# Swapping residues in an antibody against a Spodoptera FLYWCH protein

The target is a FLYWCH-type domain-containing protein from Spodoptera.

Target sequence: MGIGVHIERICVGKQRKQLIMISNYTFARTTTDDRYWNCSKKYSTKCPAKLRFSDSGALLHYELEHNHEPPSYFKTKAGHYVKLS

Starting antibody Fv, with each chain numbered sequentially: VH: DVQLQESGPSLVKPSQTLSLTCSVTGDSVTTNYWSWIRKFPGNRLEYMGYVNRSGGARYNPSLKSRISITRDTSKNQYYLDLNSVTTEDTATYYCANWNGDYWGQGTLVTVSA VL: DIVLTQSPATLSVTPGNSVSLSCRASQSVETMLHWYQQKSHESPRLLIKYINKLESGIPSRFSGSGSGTDFTLSINSVETEDFGMYFCQQRYGRLRTFGGGTKLEIK

Co-folded model of the target and the binder:
Amino acid sequence: MGIGVHIERICVGKQRKQLIMISNYTFARTTTDDRYWNCSKKYSTKCPAKLRFSDSGALLHYELEHNHEPPSYFKTKAGHYVKLS
Amino acid sequence: DVQLQESGPSLVKPSQTLSLTCSVTGDSVTTNYWSWIRKFPGNRLEYMGYVNRSGGARYNPSLKSRISITRDTSKNQYYLDLNSVTTEDTATYYCANWNGDYWGQGTLVTVSA
Amino acid sequence: DIVLTQSPATLSVTPGNSVSLSCRASQSVETMLHWYQQKSHESPRLLIKYINKLESGIPSRFSGSGSGTDFTLSINSVETEDFGMYFCQQRYGRLRTFGGGTKLEIK
Repeated sequence: MGIGVHIERICVGKQRKQLIMISNYTFARTTTDDRYWNCSKKYSTKCPAKLRFSDSGALLHYELEHNHEPPSYFKTKAGHYVKLS
Repeated sequence: DVQLQESGPSLVKPSQTLSLTCSVTGDSVTTNYWSWIRKFPGNRLEYMGYVNRSGGARYNPSLKSRISITRDTSKNQYYLDLNSVTTEDTATYYCANWNGDYWGQGTLVTVSA
Repeated sequence: DIVLTQSPATLSVTPGNSVSLSCRASQSVETMLHWYQQKSHESPRLLIKYINKLESGIPSRFSGSGSGTDFTLSINSVETEDFGMYFCQQRYGRLRTFGGGTKLEIK
């Protein structure tokens, strides 16, 4: 658990979509349930990376292997992120 | 099962272009990322670059002015072109998939007058 | 470029003994640190990805540990088939880089 990585919750765009960022890769919720997160590229590349959290927010399971290059983001002065590519 | 095989000349003269082919079986060059890596005398490995699923390439900055990585989807092959070679480009050249699970056997290319 | 420094350059060991190989990065690579084995006249073979995830078919005597900038490959009870070169690789930067290698040889 913990795994020695920086886990950052980020907000993307004007809608303030919440993603999780680990090592320049992003994860999106599978539903409105904050426990289950898949790589943002799951449907476009079948990327296997995923995260699972407990009800208390502890990281229970993770797959951090990606099958694609990381997306590019720019962090604005306001603190939200804009996807560049 | 995925297999990769390098082919091309084993001897290239200085100032010429080194051109290698990687033939891929068991997977498609359009559904994965594909890399070129070389090993110098003295066992130093250098990642040269890759081609992505859309055919775009990313290169080691030290090689960017001289390197091209391309593909031919009809032949299921991808290629390395390295321009203006010197004796310092003598190495064993490998093709490999993005995740590094599958490698070709490697081909030694000697750059000599 | 992210530089990976491997030590020792050569490690002599009697089969049956355990060893640890070091890889240090010039900046944090988080968990994006992988290990390859290369035996004479063979292509590199991926052993471990993401610090400690063993590839399918790799014996359990191999293990990885570390975080950020300091990483270790451990081989518990070295077997004769384990002799060869070991390279670390980082995939955190836009440019992937390899360490200089550690040669594991029979004592």

All structures here are predictions, and every verdict on binding was computed from them rather than measured.

## 1. Light K49->Y + light R94->F

The first variant traded two positive side chains for aromatic rings, in the light framework and CDR-L3. Neither old residue had a known partner, because the starting design could not be placed reliably on the target.

The modelled interface deteriorated, and the start remained the baseline. The variant had no dependable pose either, so contacts could not explain the drop.

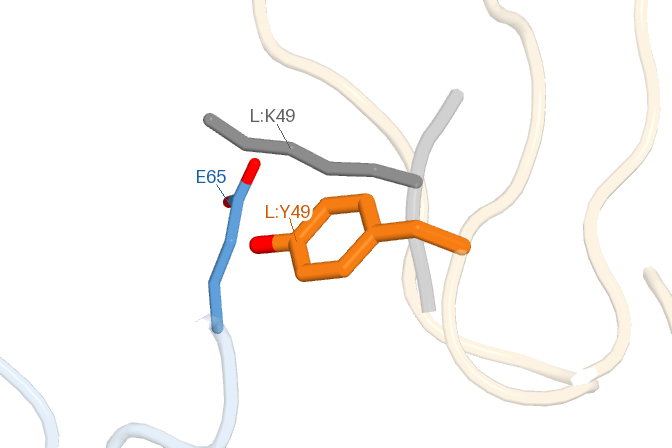
Light K49->Y near target E65, with the old side chain in gray, the new one in orange and the target in blue. These views use one predicted model apiece and draw its polar contacts as dashes; only those that persist from model to model count as bonds in the text.

## 2. Heavy R53->Q + heavy W98->Q

Glutamine replaced an arginine in CDR-H2 and a tryptophan in CDR-H3, neither with established contacts.

The pair was predicted to be deleterious and was dropped. A charge and a large aromatic surface had gone, but with the docking still uncertain, neither loss could be blamed.

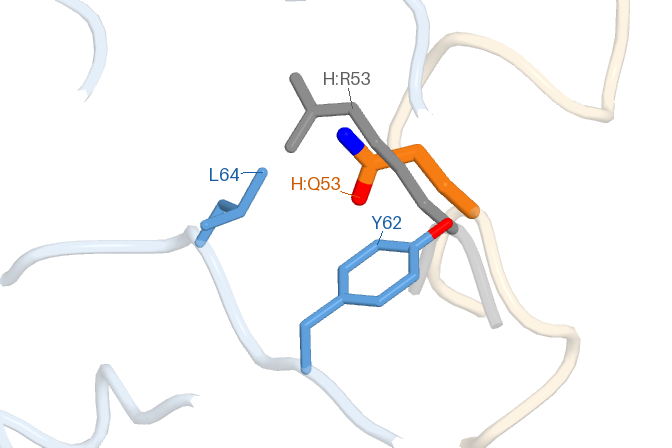
Heavy R53->Q with target Y62 and L64, the old binder laid onto the new pose.

## 3. Heavy R53->H + light E30->N

Here the CDR-H2 arginine became a shorter histidine, and a CDR-L1 glutamate became a neutral amide. Their original partners were unknown.

Again the modelled interface deteriorated, leaving the baseline unchanged. No trustworthy pose emerged to suggest why.

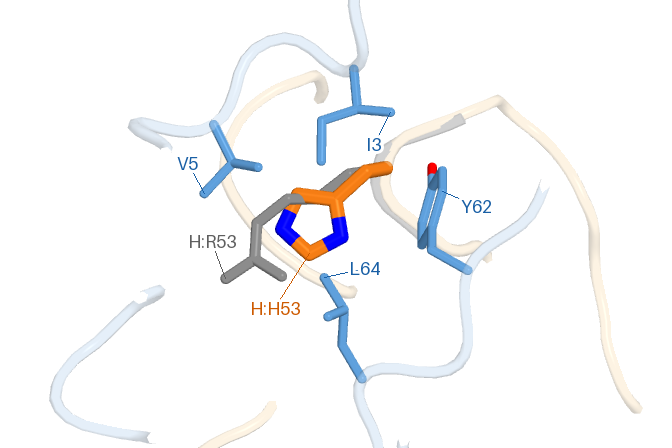
Heavy R53->H with target I3, V5, Y62 and L64, the old binder laid onto the new pose.

## 4. Heavy N99->Y + light E30->D

This variant put a ring into CDR-H3 and shortened the CDR-L1 acid by one carbon. Neither old residue had contacts that could be assigned.

The modelled interface improved, and both swaps entered the baseline. A credible pose now appeared. Heavy Y99 lay against target E65 and N67, while light D30 rested on target S23 and hydrogen-bonded to its side chain and backbone. A short carboxylate is well suited to accepting bonds from a loop, and tyrosine offers a broad contact surface, so either swap may have helped settle the complex.

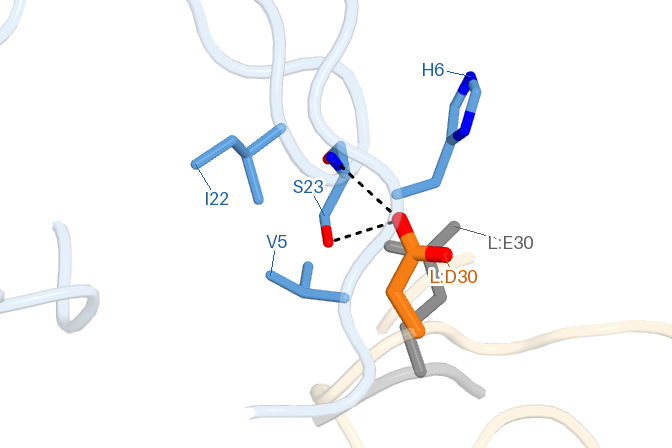
Light E30->D with target V5, H6, I22 and S23.

## 5. Heavy T30->K + light T31->V

Heavy T30, in CDR-H1, had no lasting contact with the target. Light T31, in CDR-L1, only grazed target I3, V5 and L64.

These swaps were predicted to be beneficial and were carried forward. Heavy K30 still had no partner, but light V31 settled against target I3 and V5. Valine is shaped like threonine with a methyl in place of the hydroxyl, which plausibly suited this greasy patch, although it was not tested alone.

Elsewhere, heavy W98 and light Y50 gained hydrogen bonds to the backbone of target H66 and L64, respectively, and light Y92 met target N24.

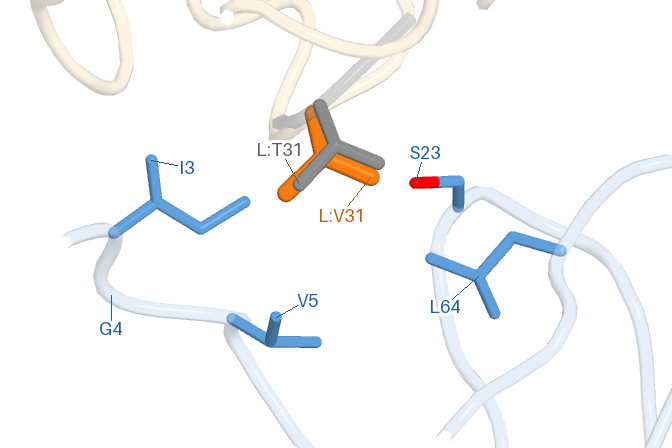
Light T31->V with target I3, G4, V5, S23 and L64.

## 6. Heavy R53->D + light R94->K

Heavy R53 leaned on target T45, in a helix, and on target N67, whose backbone it also hydrogen-bonded. Light R94 lay against target P70 and bonded to the backbone of P70 and P71.

The modelled interface deteriorated, so both arginines stayed. Heavy D53 merely brushed target T45, and light K94 made no consistent contact. Aspartate cannot donate a hydrogen bond to a backbone carbonyl, and lysine keeps the charge but lacks arginine's flat, many-donor tip. Either loss could have mattered.

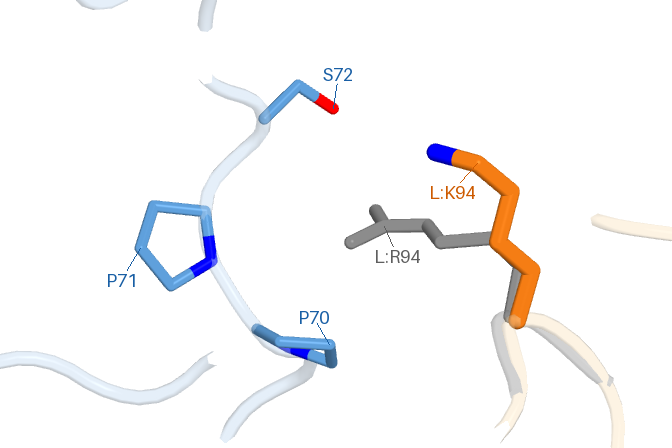
Light R94->K with target P70, P71 and S72.

## 7. Heavy R53->T + light Y92->N

Both swaps introduced smaller polar side chains. Heavy R53 reached target T45 and N67, while light Y92, in CDR-L3, covered target S23 and N24 and bonded to N24 through its own backbone.

The prediction was a deleterious change, and the baseline stood. Heavy T53 lost hold of the target, and light N92 only skimmed target S23. Both were probably too short to replace the original contacts.

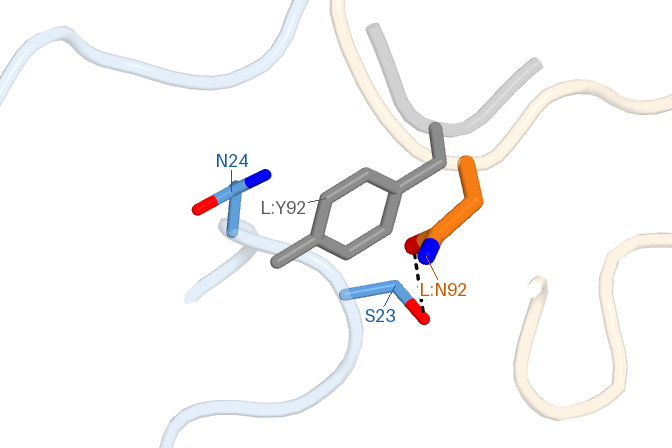
Light Y92->N with target S23 and N24.

## 8. Light Y50->R + light Y92->N

Light Y50, in CDR-L2, sat against target L64 and E65 and bonded to the L64 backbone. Light Y92 still covered target S23 and N24.

With these tyrosines replaced, the modelled interface deteriorated, and the variant was discarded. Light R50 kept both neighbors and formed a salt bridge with target E65, but lost the backbone bond. Light N92 hydrogen-bonded to target S23 and lost N24. Light D30 and I51 also stopped resting on target S23 and I3, respectively. The new polar links apparently did not repay the lost fit.

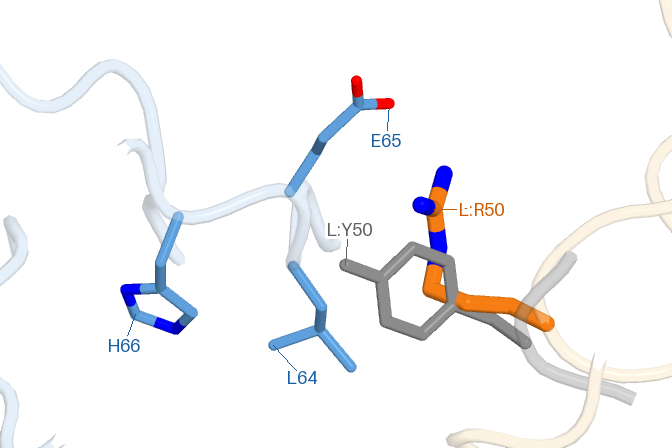
Light Y50->R with target L64, E65 and H66.

## 9. Heavy D101->R

This single swap reversed the charge of a CDR-H3 residue that had no persistent target contact.

It was predicted to be deleterious and was not kept. Heavy R101 found no partner, and heavy W98 lost its bond to the backbone of target H66. The cost may have been indirect, through a shift in the CDR-H3 loop.

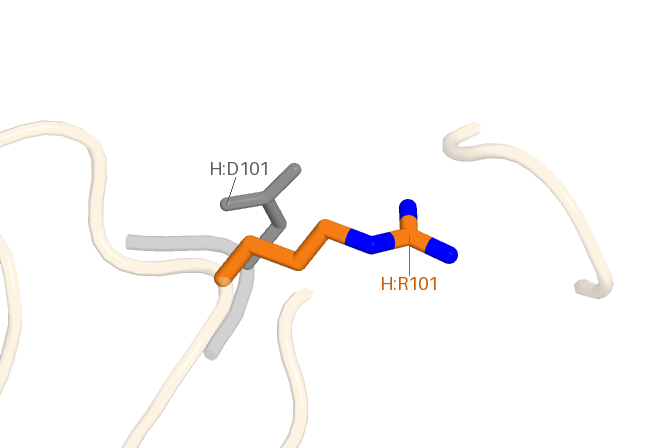
Heavy D101->R, with no target residue close enough to be drawn.

## 10. Heavy R58->Y + light V29->T

Heavy R58, in CDR-H2, formed a salt bridge with target E69. Light V29, in CDR-L1, did not engage the target.

The pair was predicted to be roughly neutral, and the baseline was retained. Neither new residue held a contact, so the salt bridge disappeared at little apparent cost. It may have contributed little, as exposed salt bridges often do, or the light swap may have offset its loss.

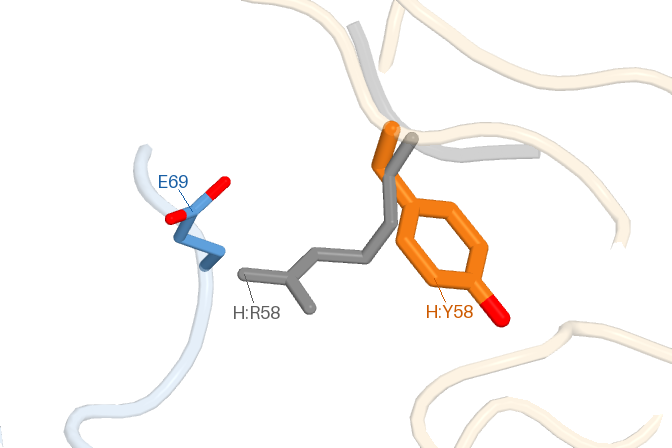
Heavy R58->Y with target E69.

## 11. Light D30->G + light V31->L

Light D30 now hydrogen-bonded to the backbone of target H6 and S23, as well as to the S23 side chain. Next door, light V31 touched target I3 and V5.

The modelled interface deteriorated sharply, and both swaps were rejected. The complex no longer had a reliable pose. Glycine removed the carboxylate and could have loosened the loop, while leucine may have crowded the neighboring patch.

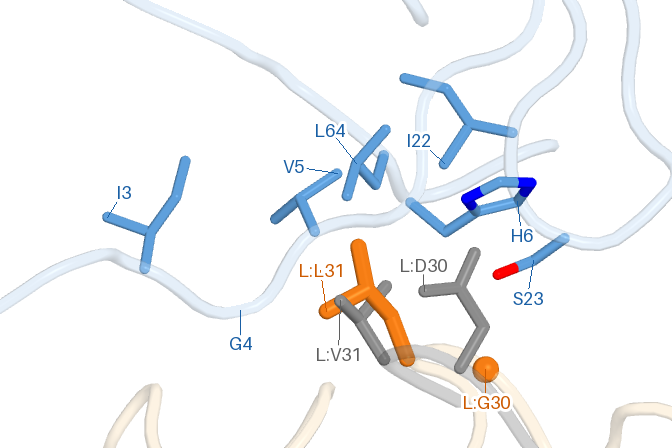
Light D30->G + light V31->L with target I3, G4, V5, H6, I22, S23 and L64.

## 12. Light D30->Y

This time only the aspartate changed, putting a bulky ring where the acid had bonded to target H6 and S23.

The swap was predicted to be strongly deleterious, so light D30 stayed. Confidence in the pose collapsed, and here a single position was responsible. The site seems to need a compact hydrogen-bond acceptor, and tyrosine probably could neither fit nor reproduce the bonds.

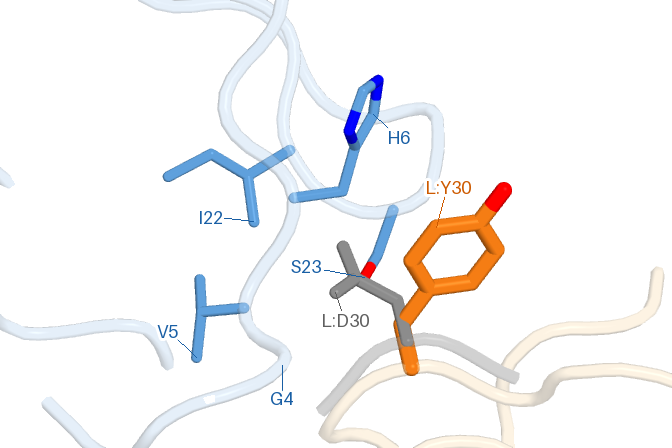
Light D30->Y with target G4, V5, H6, I22 and S23.

## 13. Light N52->P

Light N52, in CDR-L2, made only glancing contact with target M1 and I3.

Proline improved the modelled interface and joined the baseline. It only brushed target Y62, on a strand, but its surroundings changed. Light Y50 gained contact with target Y62, light K49 met target E65, and heavy Y99 bonded to the E65 backbone. Meanwhile, heavy Y50 slipped off target E69, and light D30 lost its packing and backbone bond with target S23.

Proline restricts backbone motion, so it may have held CDR-L2 in a shape that presented its neighbors better.

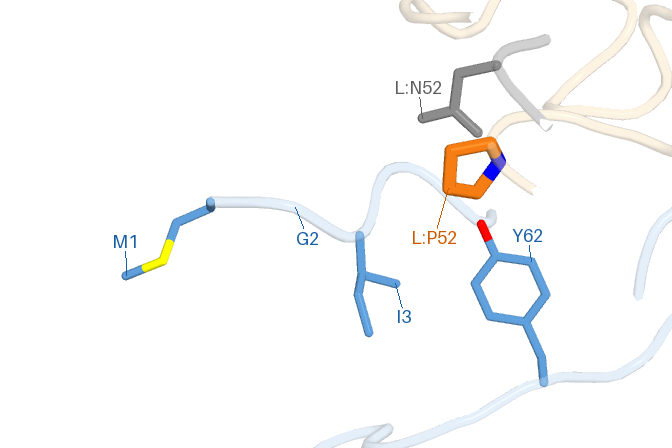
Light N52->P with target M1, G2, I3 and Y62.

## 14. Heavy N52->L + heavy D101->R

Heavy N52, in CDR-H2, lay just within reach of target E69. Heavy D101 still had no regular partner.

Together the swaps were predicted to be beneficial, giving a new baseline. Heavy L52 pressed against target E69, probably along the glutamate's nonpolar stem, and heavy R101 formed a salt bridge with target E65. Heavy Y50 and R58 also closed on target E69, and light Y50 bonded to the backbone of target Y62. In exchange, heavy Y33, W98 and Y99 lost their bonds to the target backbone.

The same arginine had been unfavorable alone in variant 9. Heavy L52 or the newly present light P52 may have brought it within reach of the acid, but its own contribution was not isolated.

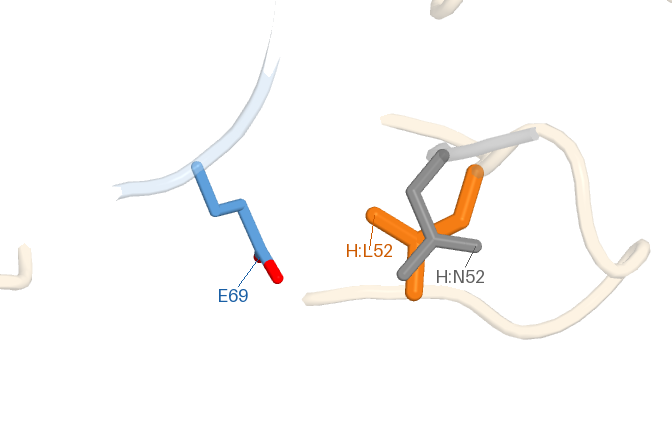
Heavy N52->L with target E69.

## 15. Light D30->L + light Y50->H

Light D30 bonded to target H6 and S23. Light Y50 stretched along target Y62 through E65, bonding to the backbone of Y62 and L64.

A steep deterioration of the modelled interface followed, and the baseline was kept. The pose became unreliable. Leucine cannot accept aspartate's hydrogen bonds, and histidine has less reach than tyrosine, so both swaps may have contributed.

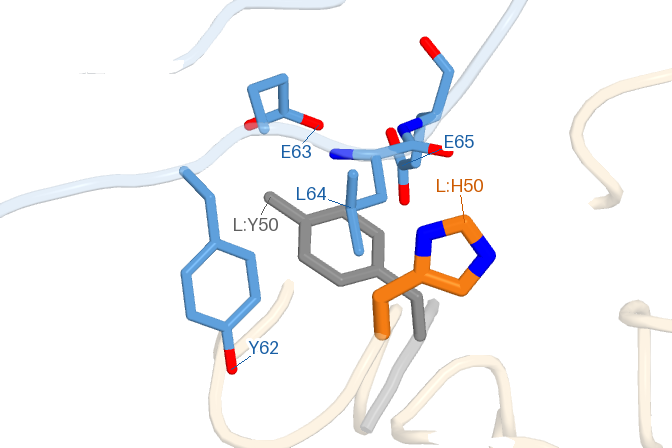
Light Y50->H with target Y62, E63, L64 and E65.

## What this target wants

The best design was variant 14, carrying heavy T30->K + N52->L + N99->Y + D101->R and light E30->D + T31->V + N52->P. Its modelled interface was far better than the start's, though predicted with only moderate confidence.

Final sequences: VH: DVQLQESGPSLVKPSQTLSLTCSVTGDSVKTNYWSWIRKFPGNRLEYMGYVLRSGGARYNPSLKSRISITRDTSKNQYYLDLNSVTTEDTATYYCANWYGRYWGQGTLVTVSA VL: DIVLTQSPATLSVTPGNSVSLSCRASQSVDVMLHWYQQKSHESPRLLIKYIPKLESGIPSRFSGSGSGTDFTLSINSVETEDFGMYFCQQRYGRLRTFGGGTKLEIK

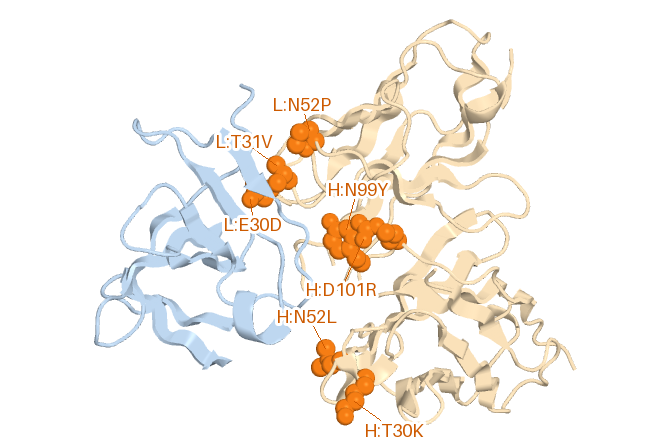
The whole final complex, with the target in pale blue, the binder in pale orange and side chains that differ from the start as orange spheres.

On the light chain, the predictions favor a short acid at position 30 for target H6 and S23, with a small hydrophobic residue at 31 for target V5. They also favor tyrosine at 50 along target Y62 through E65, proline at 52, and tyrosine at 92 over target S23 and N24.

On the heavy chain, they favor aromatic surface from W98 and Y99 against the target loop from E65 to E69, and a long hydrogen-bond donor at 53 for the backbone of target N67. Heavy Y33, Y50, L52 and R58 surround target E69, although R58 seemed dispensable when tested. Heavy R101 and light K49 pair with target E65.

The clearest thing to avoid is replacing light D30, since every variant that did so lost its predicted pose. With less certainty, because the swaps came in pairs, the models also disfavor shortening heavy R53 or giving up light Y50 and Y92. Added positive charge looked favorable only when it reached a target acid with the surrounding fit preserved, apart from heavy K30, whose role remained unexplained.